The target is a WYL domain-containing protein from Gammaproteobacteria.

Target sequence: MIERYLRRVLVLAHPYRLVEIEREGPRRRQSCCEARYFNLVDNRKNLIAGFDAWMAGRSFFGYFRYSPQGDLIERRTFPIDSWQF

Starting nanobody, numbered sequentially along the chain: QVQLVESGGGSVQAGGSLRLSCAASGSISSFDWVGWFRQAPGKEREGVAALDLVYNRRYYANSVKGRFTVSLDNAKNTVYLQMNSLKPEDTALYYCAALRVSIDYDSDFDVDFYWGQGTQVTVSA

Computed backbone of the complex, before any changes:
């Protein structure tokens, strides 16, 4: 589940909350396996950040982080298969 | 359309060393992530070592940590896996893999995943 992985890799300070949102339309023609979209908000519902999170099968998870103004400020990719420990 | 070609596999006695190479047909600096997977007979493919090219971080499976080193030579467009203190349980088909994540217009994104054909590593007791 994308939200679970996103919460695992983010350090969320109180009182911030991660809220899933819908994106309009079929704007995505690219090969992206599964994507979910989130806003990070404070306790007054002010936008702190936006997240476009994705999974490629069971191999990779990643996200794009956007400022409240919509600027891309971070992108991360993580392997999600359990590396044998 | 990127091709990854592994080389450097072979047979070695336990305790020995090998260096695997993965040459890319396109610029390796365009990838977000490059790394090595392996698959032993009758087992599932597992991650071995990886390099996050955006943040320059290295990841290793616990079973190889301290023995294997992943590295990149940008000038040669090549990813390496230095394998030291090899054990029989390291015997497997080793694959190079690479991931590219791109953003196009309208903030759509694309995820492309590439695999090599593999190189065999055999470690005898």
């Amino acid at each position: 589940m994308i939200e679970r992985y996103l919460r695992r890799v983010l350090v969320l300070a109180h009182p911030y909350r991660l809220v899933e949102i819908e994106r309009e339309g079929p704007r995505r023609r690219q090969s992206c396996c599964e994507a979910r979209y989130f806003n990070l908000v404070d306790n007054r519902k002010n936008l702190i950040a936006g997240f476009d999170a994705w999974m490629a099968g069971r191999s990779f998870f990643g996200y794009f982080r956007y400022s409240p103004q919509g600027d891309l400020i971070e992108r991360r990719t993580f392997p999600i298969d359990s590396w044998q420990f | 359309q990127v091709q990854l070609v592994e080389s450097g596999g072979g047979s070695v006695q336990a305790g020995g060393s090998l260096r695997l190479s993965c040459a890319a047909s396109g610029s390796i600096s365009s990838f977000d992530w490059v790394g090595w997977f392996r698959q032993a007979p009758g087992k599932e493919r597992e991650g071995v070592a990886a390099l996050d090219l955006v943040y320059n971080r290295r990841y290793y499976a616990n079973s190889v940590k301290g023995r294997f080193t992943v590295s990149l030579d940008n000038a040669k467009n090549t990813v390496y896996l230095q394998m030291n203190s090899l054990k029989p349980e390291d015997t497997a088909l080793y694959y190079c893999a690479a991931l590219r994540v791109s953003i196009d217009y309208d903030s759509d994104f694309d995820v492309d995943f590439y695999w090599g054909q593999g190189t065999q590593v055999t470690v005898s007791a």

All structures and binding effects here are computed, not measured, so they may be mistaken.

Step 1 makes three mutations in the nanobody: aspartate 52 to glutamate, tyrosine 55 to phenylalanine and valine 101 to tyrosine. The variant is expected to be a weaker binder, and has no reliable pose. In the starting design, Val101 in CDR3 rests against the target's Trp54 and Phe64 and hydrogen-bonds through its backbone to Arg75. In CDR2, Tyr55 hydrogen-bonds to the backbone of that same arginine, while Asp52 hardly reaches the target. Crowding at 101 or loss of the hydroxyl at 55 could be responsible, but the mutations aren't separated. The starting design remains the incumbent.

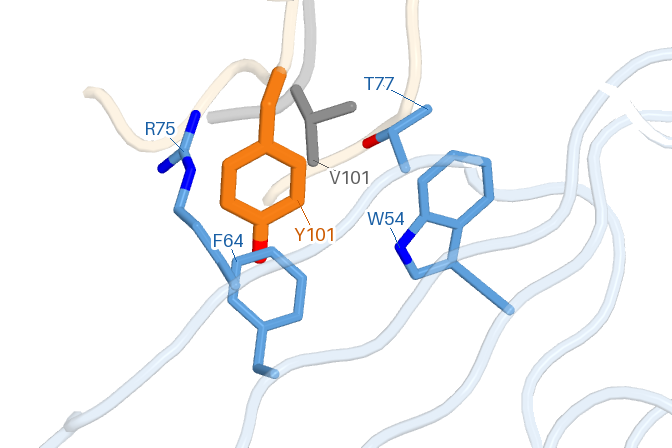
Valine 101 to tyrosine, laid onto the earlier pose, with the old side chain gray, the new one orange and target Trp54, Phe64, Arg75 and Thr77 blue. These views use one predicted model apiece and draw its polar contacts as dashes; a bond that most other predictions lack is treated as absent in the text.

Step 2 changes valine 101 to alanine, serine 107 to asparagine and aspartate 110 to leucine, all in CDR3. Predicted stability is about the same, so none is kept. Alanine preserves valine's packing and backbone hydrogen bond, suggesting that a small side chain suffices there. Asn107, like serine, only grazes the target's Asp52 and Tyr66, and Leu110 finds no lasting partner.

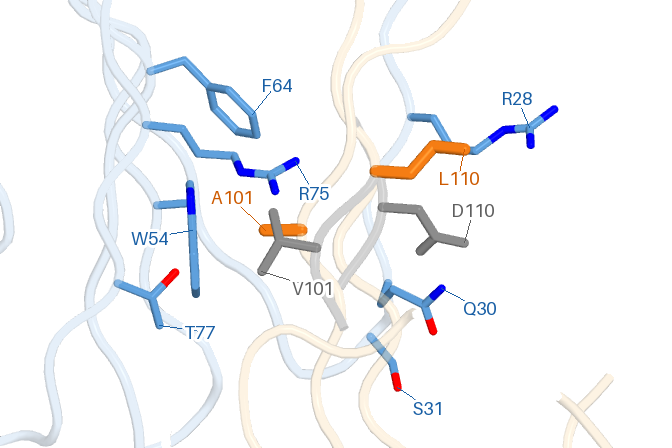
Valine 101 to alanine and aspartate 110 to leucine, with target residues including Gln30, Ser31, Trp54 and Phe64.

In step 3, serine 107 goes to arginine, which is predicted to stabilize the complex. Where serine was almost out of reach, arginine forms a salt bridge with the target's Asp52 and lies against its Tyr66 and Arg23. The salt bridge and added packing apparently outweigh having Arg23's positive charge nearby. This variant becomes the incumbent.

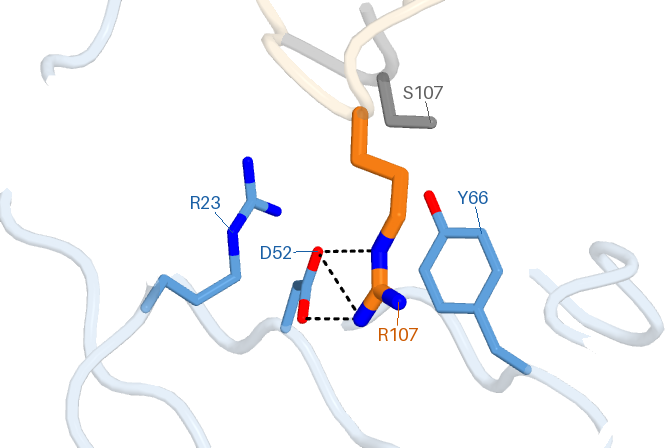
Serine 107 to arginine beside target Arg23, Asp52 and Tyr66.

Step 4 pairs tyrosine 55 to aspartate with arginine 107 to histidine. A weaker binder is expected, and the incumbent stays. Tyr55 had been leaning on the target's Arg76, and aspartate makes no lasting contact despite its complementary charge. His107 still touches the target's Tyr66 and hydrogen-bonds to the backbone of Gly70, but the salt bridge is gone. Either loss could matter.

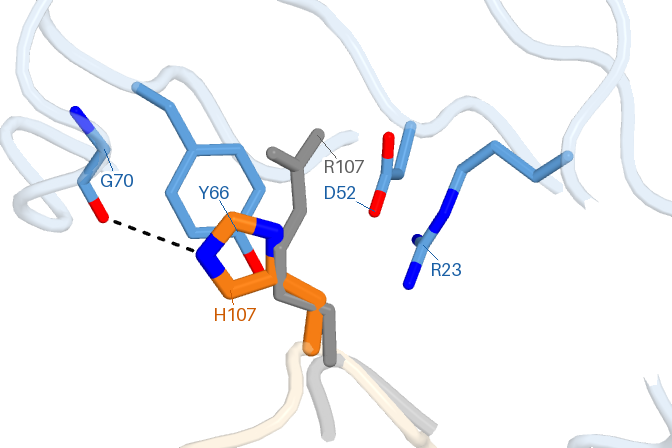
Arginine 107 to histidine with target Arg23, Asp52, Tyr66 and Gly70.

Step 5 tries valine 101 to arginine alone. It is predicted to destabilize the complex, leaving no dependable pose, and is dropped. Valine sits against the target's Trp54 and Phe64, with its backbone bonded to Arg75, so a long cation would probably be cramped and close to a like charge. Together with the alanine and tyrosine variants, this points to a site with little spare room.

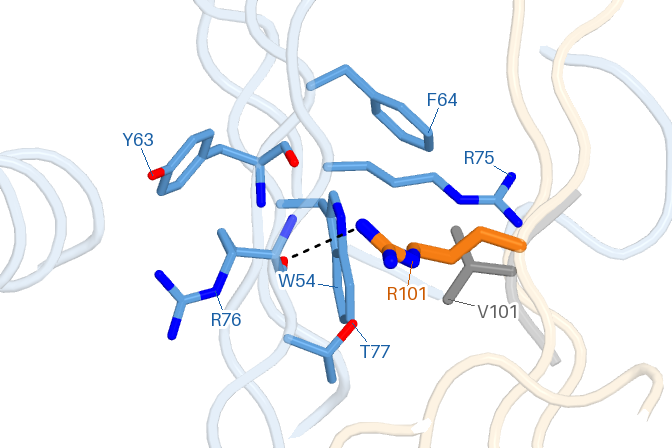
Valine 101 to arginine among target residues including Trp54, Phe64, Arg75 and Arg76.

Step 6, tyrosine 55 to tryptophan, leaves predicted binding essentially unchanged. The larger ring only brushes the target's Arg76, which tyrosine packed against, while the binder's Phe113 picks up the target's Cys32 elsewhere. Extra aromatic surface at 55 seems to buy nothing, and tyrosine stays.

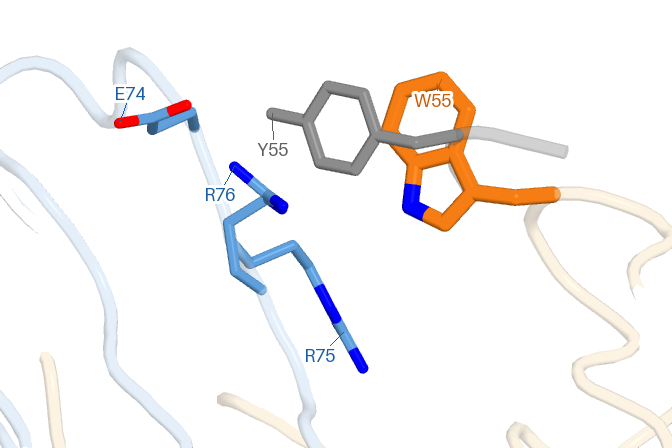
Tyrosine 55 to tryptophan near target Glu74, Arg75 and Arg76.

For step 7, tyrosine 59 in CDR2 becomes threonine, with no clear effect on predicted stability. Tyrosine covers the target's Pro79, Trp83 and Phe85, whereas threonine reaches only Phe85. Either that packing is worth little or a new salt bridge between binder Asp104 and target Arg28 compensates. The mutation is not kept.

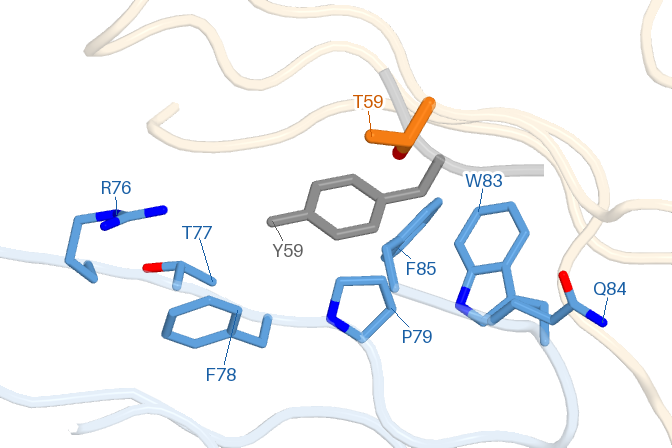
Tyrosine 59 to threonine with target residues including Pro79, Trp83 and Phe85.

Step 8 takes arginine 107 to valine. This is expected to be a much weaker binder, and no trustworthy pose emerges. A short, branched hydrocarbon cannot pair with the target's Asp52 and is unlikely to span the distance to Tyr66 and Arg23. Arginine is retained.

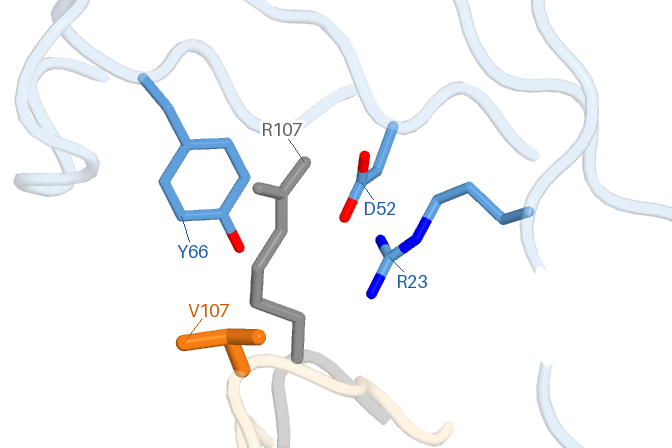
Arginine 107 to valine with target Arg23, Asp52 and Tyr66.

Step 9 combines isoleucine 103 to leucine with aspartate 110 to glutamate, both in CDR3. Together they are predicted to stabilize the complex. Leu103 packs against the target's Phe64, as isoleucine did. Glu110, longer by a methylene, settles against the target's Arg29, which aspartate only skimmed, and binder Trp33 gains contact with target Thr77. Better reach or a subtly better fit could explain the gain, but neither mutation is tested alone. Both enter the incumbent.

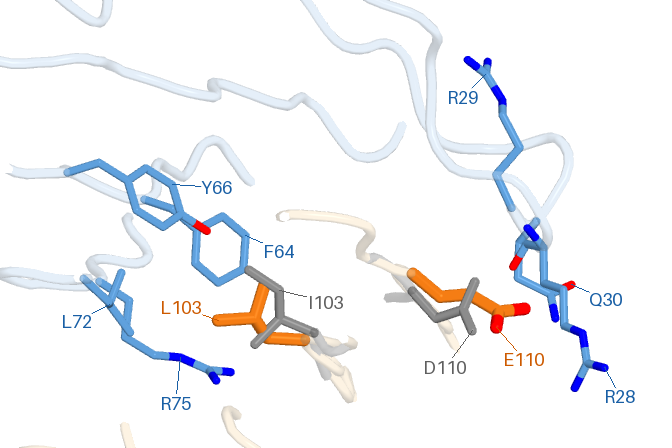
Isoleucine 103 to leucine and aspartate 110 to glutamate, with target residues including Arg29, Gln30 and Phe64.

In step 10, aspartate 112 in CDR3 becomes tyrosine, and the variant is expected to bind about as well as the incumbent. The ring rests on the target's Gln30, which aspartate scarcely met. That added contact appears to be worth little, and the mutation is left out.

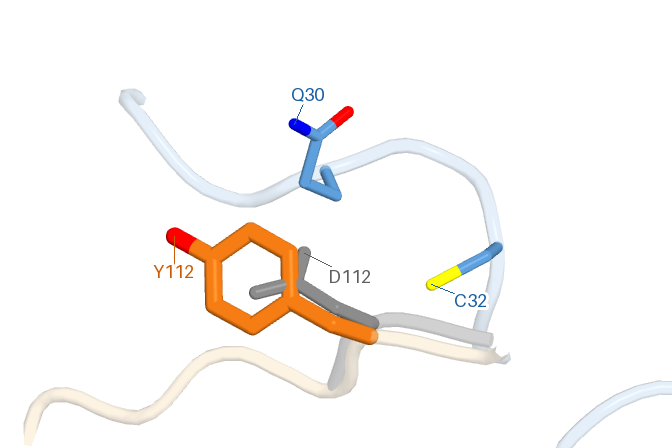
Aspartate 112 to tyrosine near target Gln30 and Cys32.

Step 11 is arginine 107 to tyrosine, predicted to destabilize the complex severely. Tyrosine keeps the contact with the target's Tyr66 and hydrogen-bonds to the Gly70 backbone, but gives up Asp52 and Arg23. New contacts elsewhere, including a hydrogen bond from binder Lys65 to target Gln84, don't make up the difference. A neutral ring seems a poor substitute for the charge pair, so the incumbent stands.

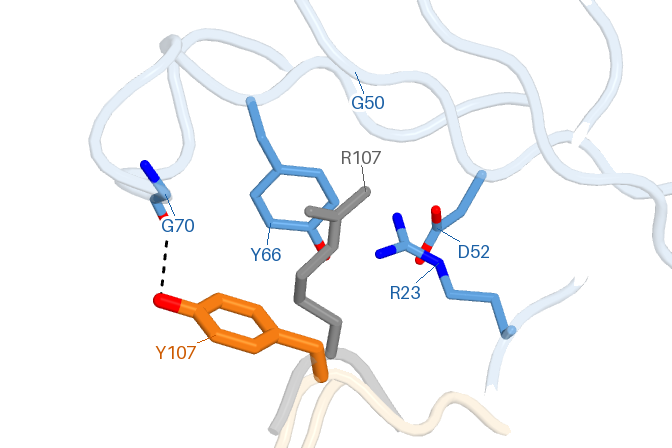
Arginine 107 to tyrosine with target residues including Arg23, Asp52, Tyr66 and Gly70.

Step 12 makes the arginine 107 to histidine mutation by itself. The expected result is a weaker binder, so it is discarded. Histidine again trades the salt bridge for a hydrogen bond to the target's Gly70 backbone while staying on Tyr66, and CDR3 gains backbone hydrogen bonds to target Arg27 and Gln30. This mutation could therefore account for step 4 without help from Asp55. The contacts don't establish why histidine costs less than tyrosine.

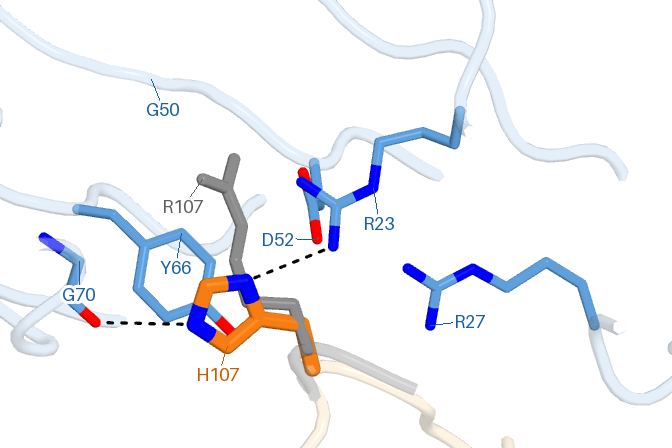
Arginine 107 to histidine with target residues including Arg23, Arg27, Asp52, Tyr66 and Gly70.

Step 13 swaps tryptophan 33 to methionine in CDR1, and a stronger binder is expected. Methionine keeps tryptophan's contacts with the target's Phe60, Thr77 and Pro79 and adds Phe78. Other residues adjust too: binder Ala50 moves from target Trp83 to Pro79, and binder Phe109 and Phe113 gain target Ala35 and Ala56, respectively. A flexible nonpolar chain may fit this patch better than a rigid indole. Met33 is carried forward.

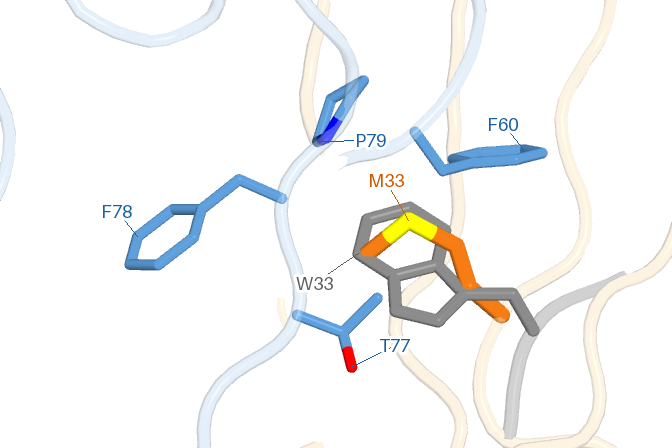
Tryptophan 33 to methionine against target Phe60, Thr77, Phe78 and Pro79.

Step 14 repeats aspartate 112 to tyrosine on the new incumbent. Predicted stability hardly moves. Aspartate has no lasting target contact here and tyrosine just brushes the target's Gln30, as might be expected at the fringe of an interface. Aspartate stays.

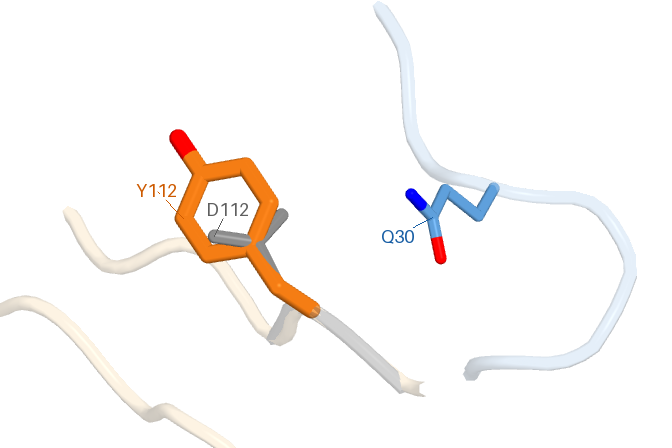
Aspartate 112 to tyrosine beside target Gln30.

Step 15 combines valine 54 to arginine, in CDR2, with aspartate 112 to tyrosine. The variant is expected to be neither a stronger nor a weaker binder. Valine had no steady partner, while Arg54 lies along the target's Arg75, adding contact but bringing like charges together. Tyr112 only grazes the target's Cys32. Neither is adopted.

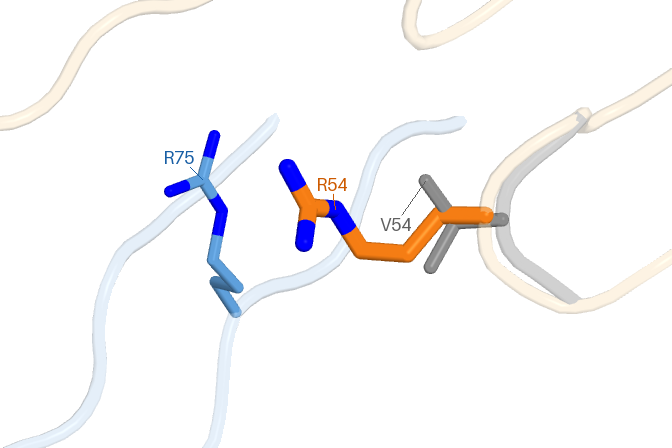
Valine 54 to arginine beside target Arg75.

Step 16 isolates valine 54 to arginine, which is predicted to leave the complex about as stable as before. The new side chain again reaches the target's Arg75. Arginines can stack against each other, and here packing and repulsion may roughly cancel. The incumbent is unchanged.

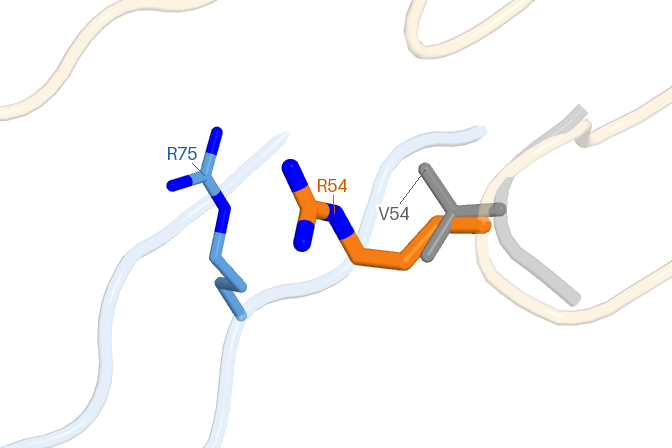
Valine 54 to arginine as a single mutation, with target Arg75.

With step 17, arginine 107 becomes isoleucine, and the prediction is a far weaker binder. The pose shifts, putting Ile107 against the target's Arg28 and away from Asp52, Tyr66 and Arg23. A new salt bridge between binder Glu44 and target Arg58 doesn't rescue it. As with valine, the result suggests that Arg107 helps hold the loop in place, and it is retained.

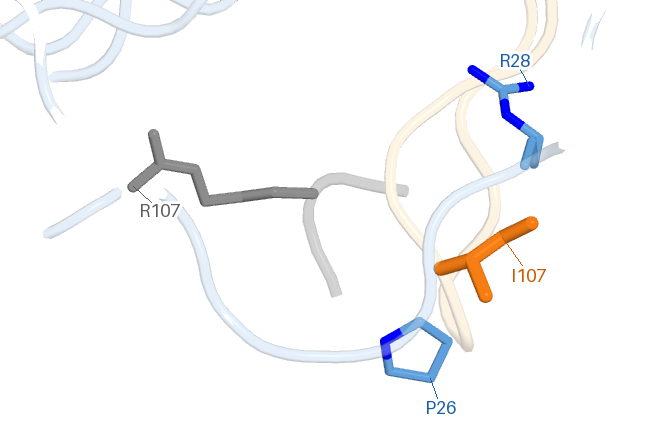
Arginine 107 to isoleucine near target Pro26 and Arg28, with the old binder laid onto the new pose.

Step 18 brings together valine 54 to arginine, tyrosine 105 to proline and phenylalanine 113 to leucine. The combination is predicted to stabilize the complex and becomes the incumbent. Arg54 meets the target's Arg75 as before. Position 105 has no steady target contact with either residue, though proline could stiffen CDR3. Leu113 keeps the target's Ala56 and Phe60 but lets go of Cys32 and Ser59, while binder Ala97 and Trp115 now reach target Phe60 and Ser59, respectively. The smaller side chain may let these neighbors come closer. Since Arg54 alone was neutral, the gain probably involves the CDR3 mutations, but their shares are unknown.

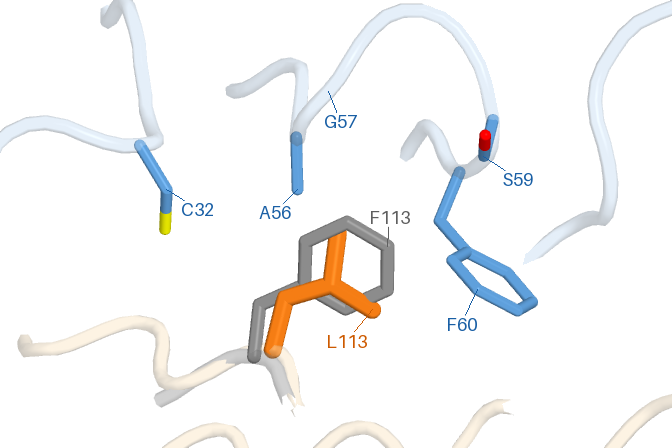
Phenylalanine 113 to leucine with target Cys32, Ala56, Gly57, Ser59 and Phe60.

That variant is the best overall, carrying Met33, Arg54, Leu103, Pro105, Arg107, Glu110 and Leu113. Its interface is modelled with confidence, and it is expected to be a much stronger binder than the starting nanobody.

Final sequence: QVQLVESGGGSVQAGGSLRLSCAASGSISSFDMVGWFRQAPGKEREGVAALDLRYNRRYYANSVKGRFTVSLDNAKNTVYLQMNSLKPEDTALYYCAALRVSLDPDRDFEVDLYWGQGTQVTVSA

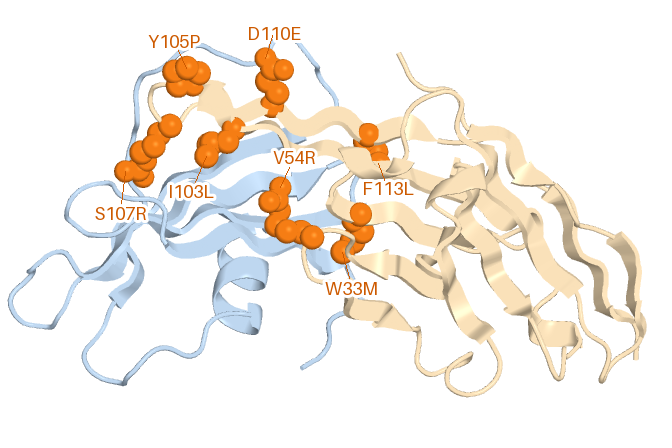
The final complex, with the target pale blue, the binder pale orange and side chains that differ from the start as orange spheres.

For this target, the predictions favor nonpolar coverage of the strand surface around Trp54, Phe60 and Phe64. The binder's Leu99, Val101, Leu103, Phe109, Val111 and Leu113 supply it from CDR3, and Met33 extends it to the target's Phe78 and Pro79. Fit appears to matter more than bulk: methionine is preferred to tryptophan at 33, and leucine at 113 is part of a favorable combination. Binder position 101 is best kept small, valine or possibly alanine, with its backbone bonded to the target's Arg75. Avoid arginine there, and treat tyrosine as suspect.

The clearest polar preference is for arginine at binder position 107, paired with the target's Asp52 and lying against Tyr66. Histidine is predicted to weaken binding, and valine, isoleucine and tyrosine to weaken it greatly. The binder's Asp32 and Tyr55 also engage the target's Arg75 in the final model, by a salt bridge and a hydrogen bond, though the value of those bonds is not isolated. Larger side chains at binder positions 54, 55 and 112 bring no predicted gain on their own, so the priorities are a snug hydrophobic fit and the salt bridge from 107.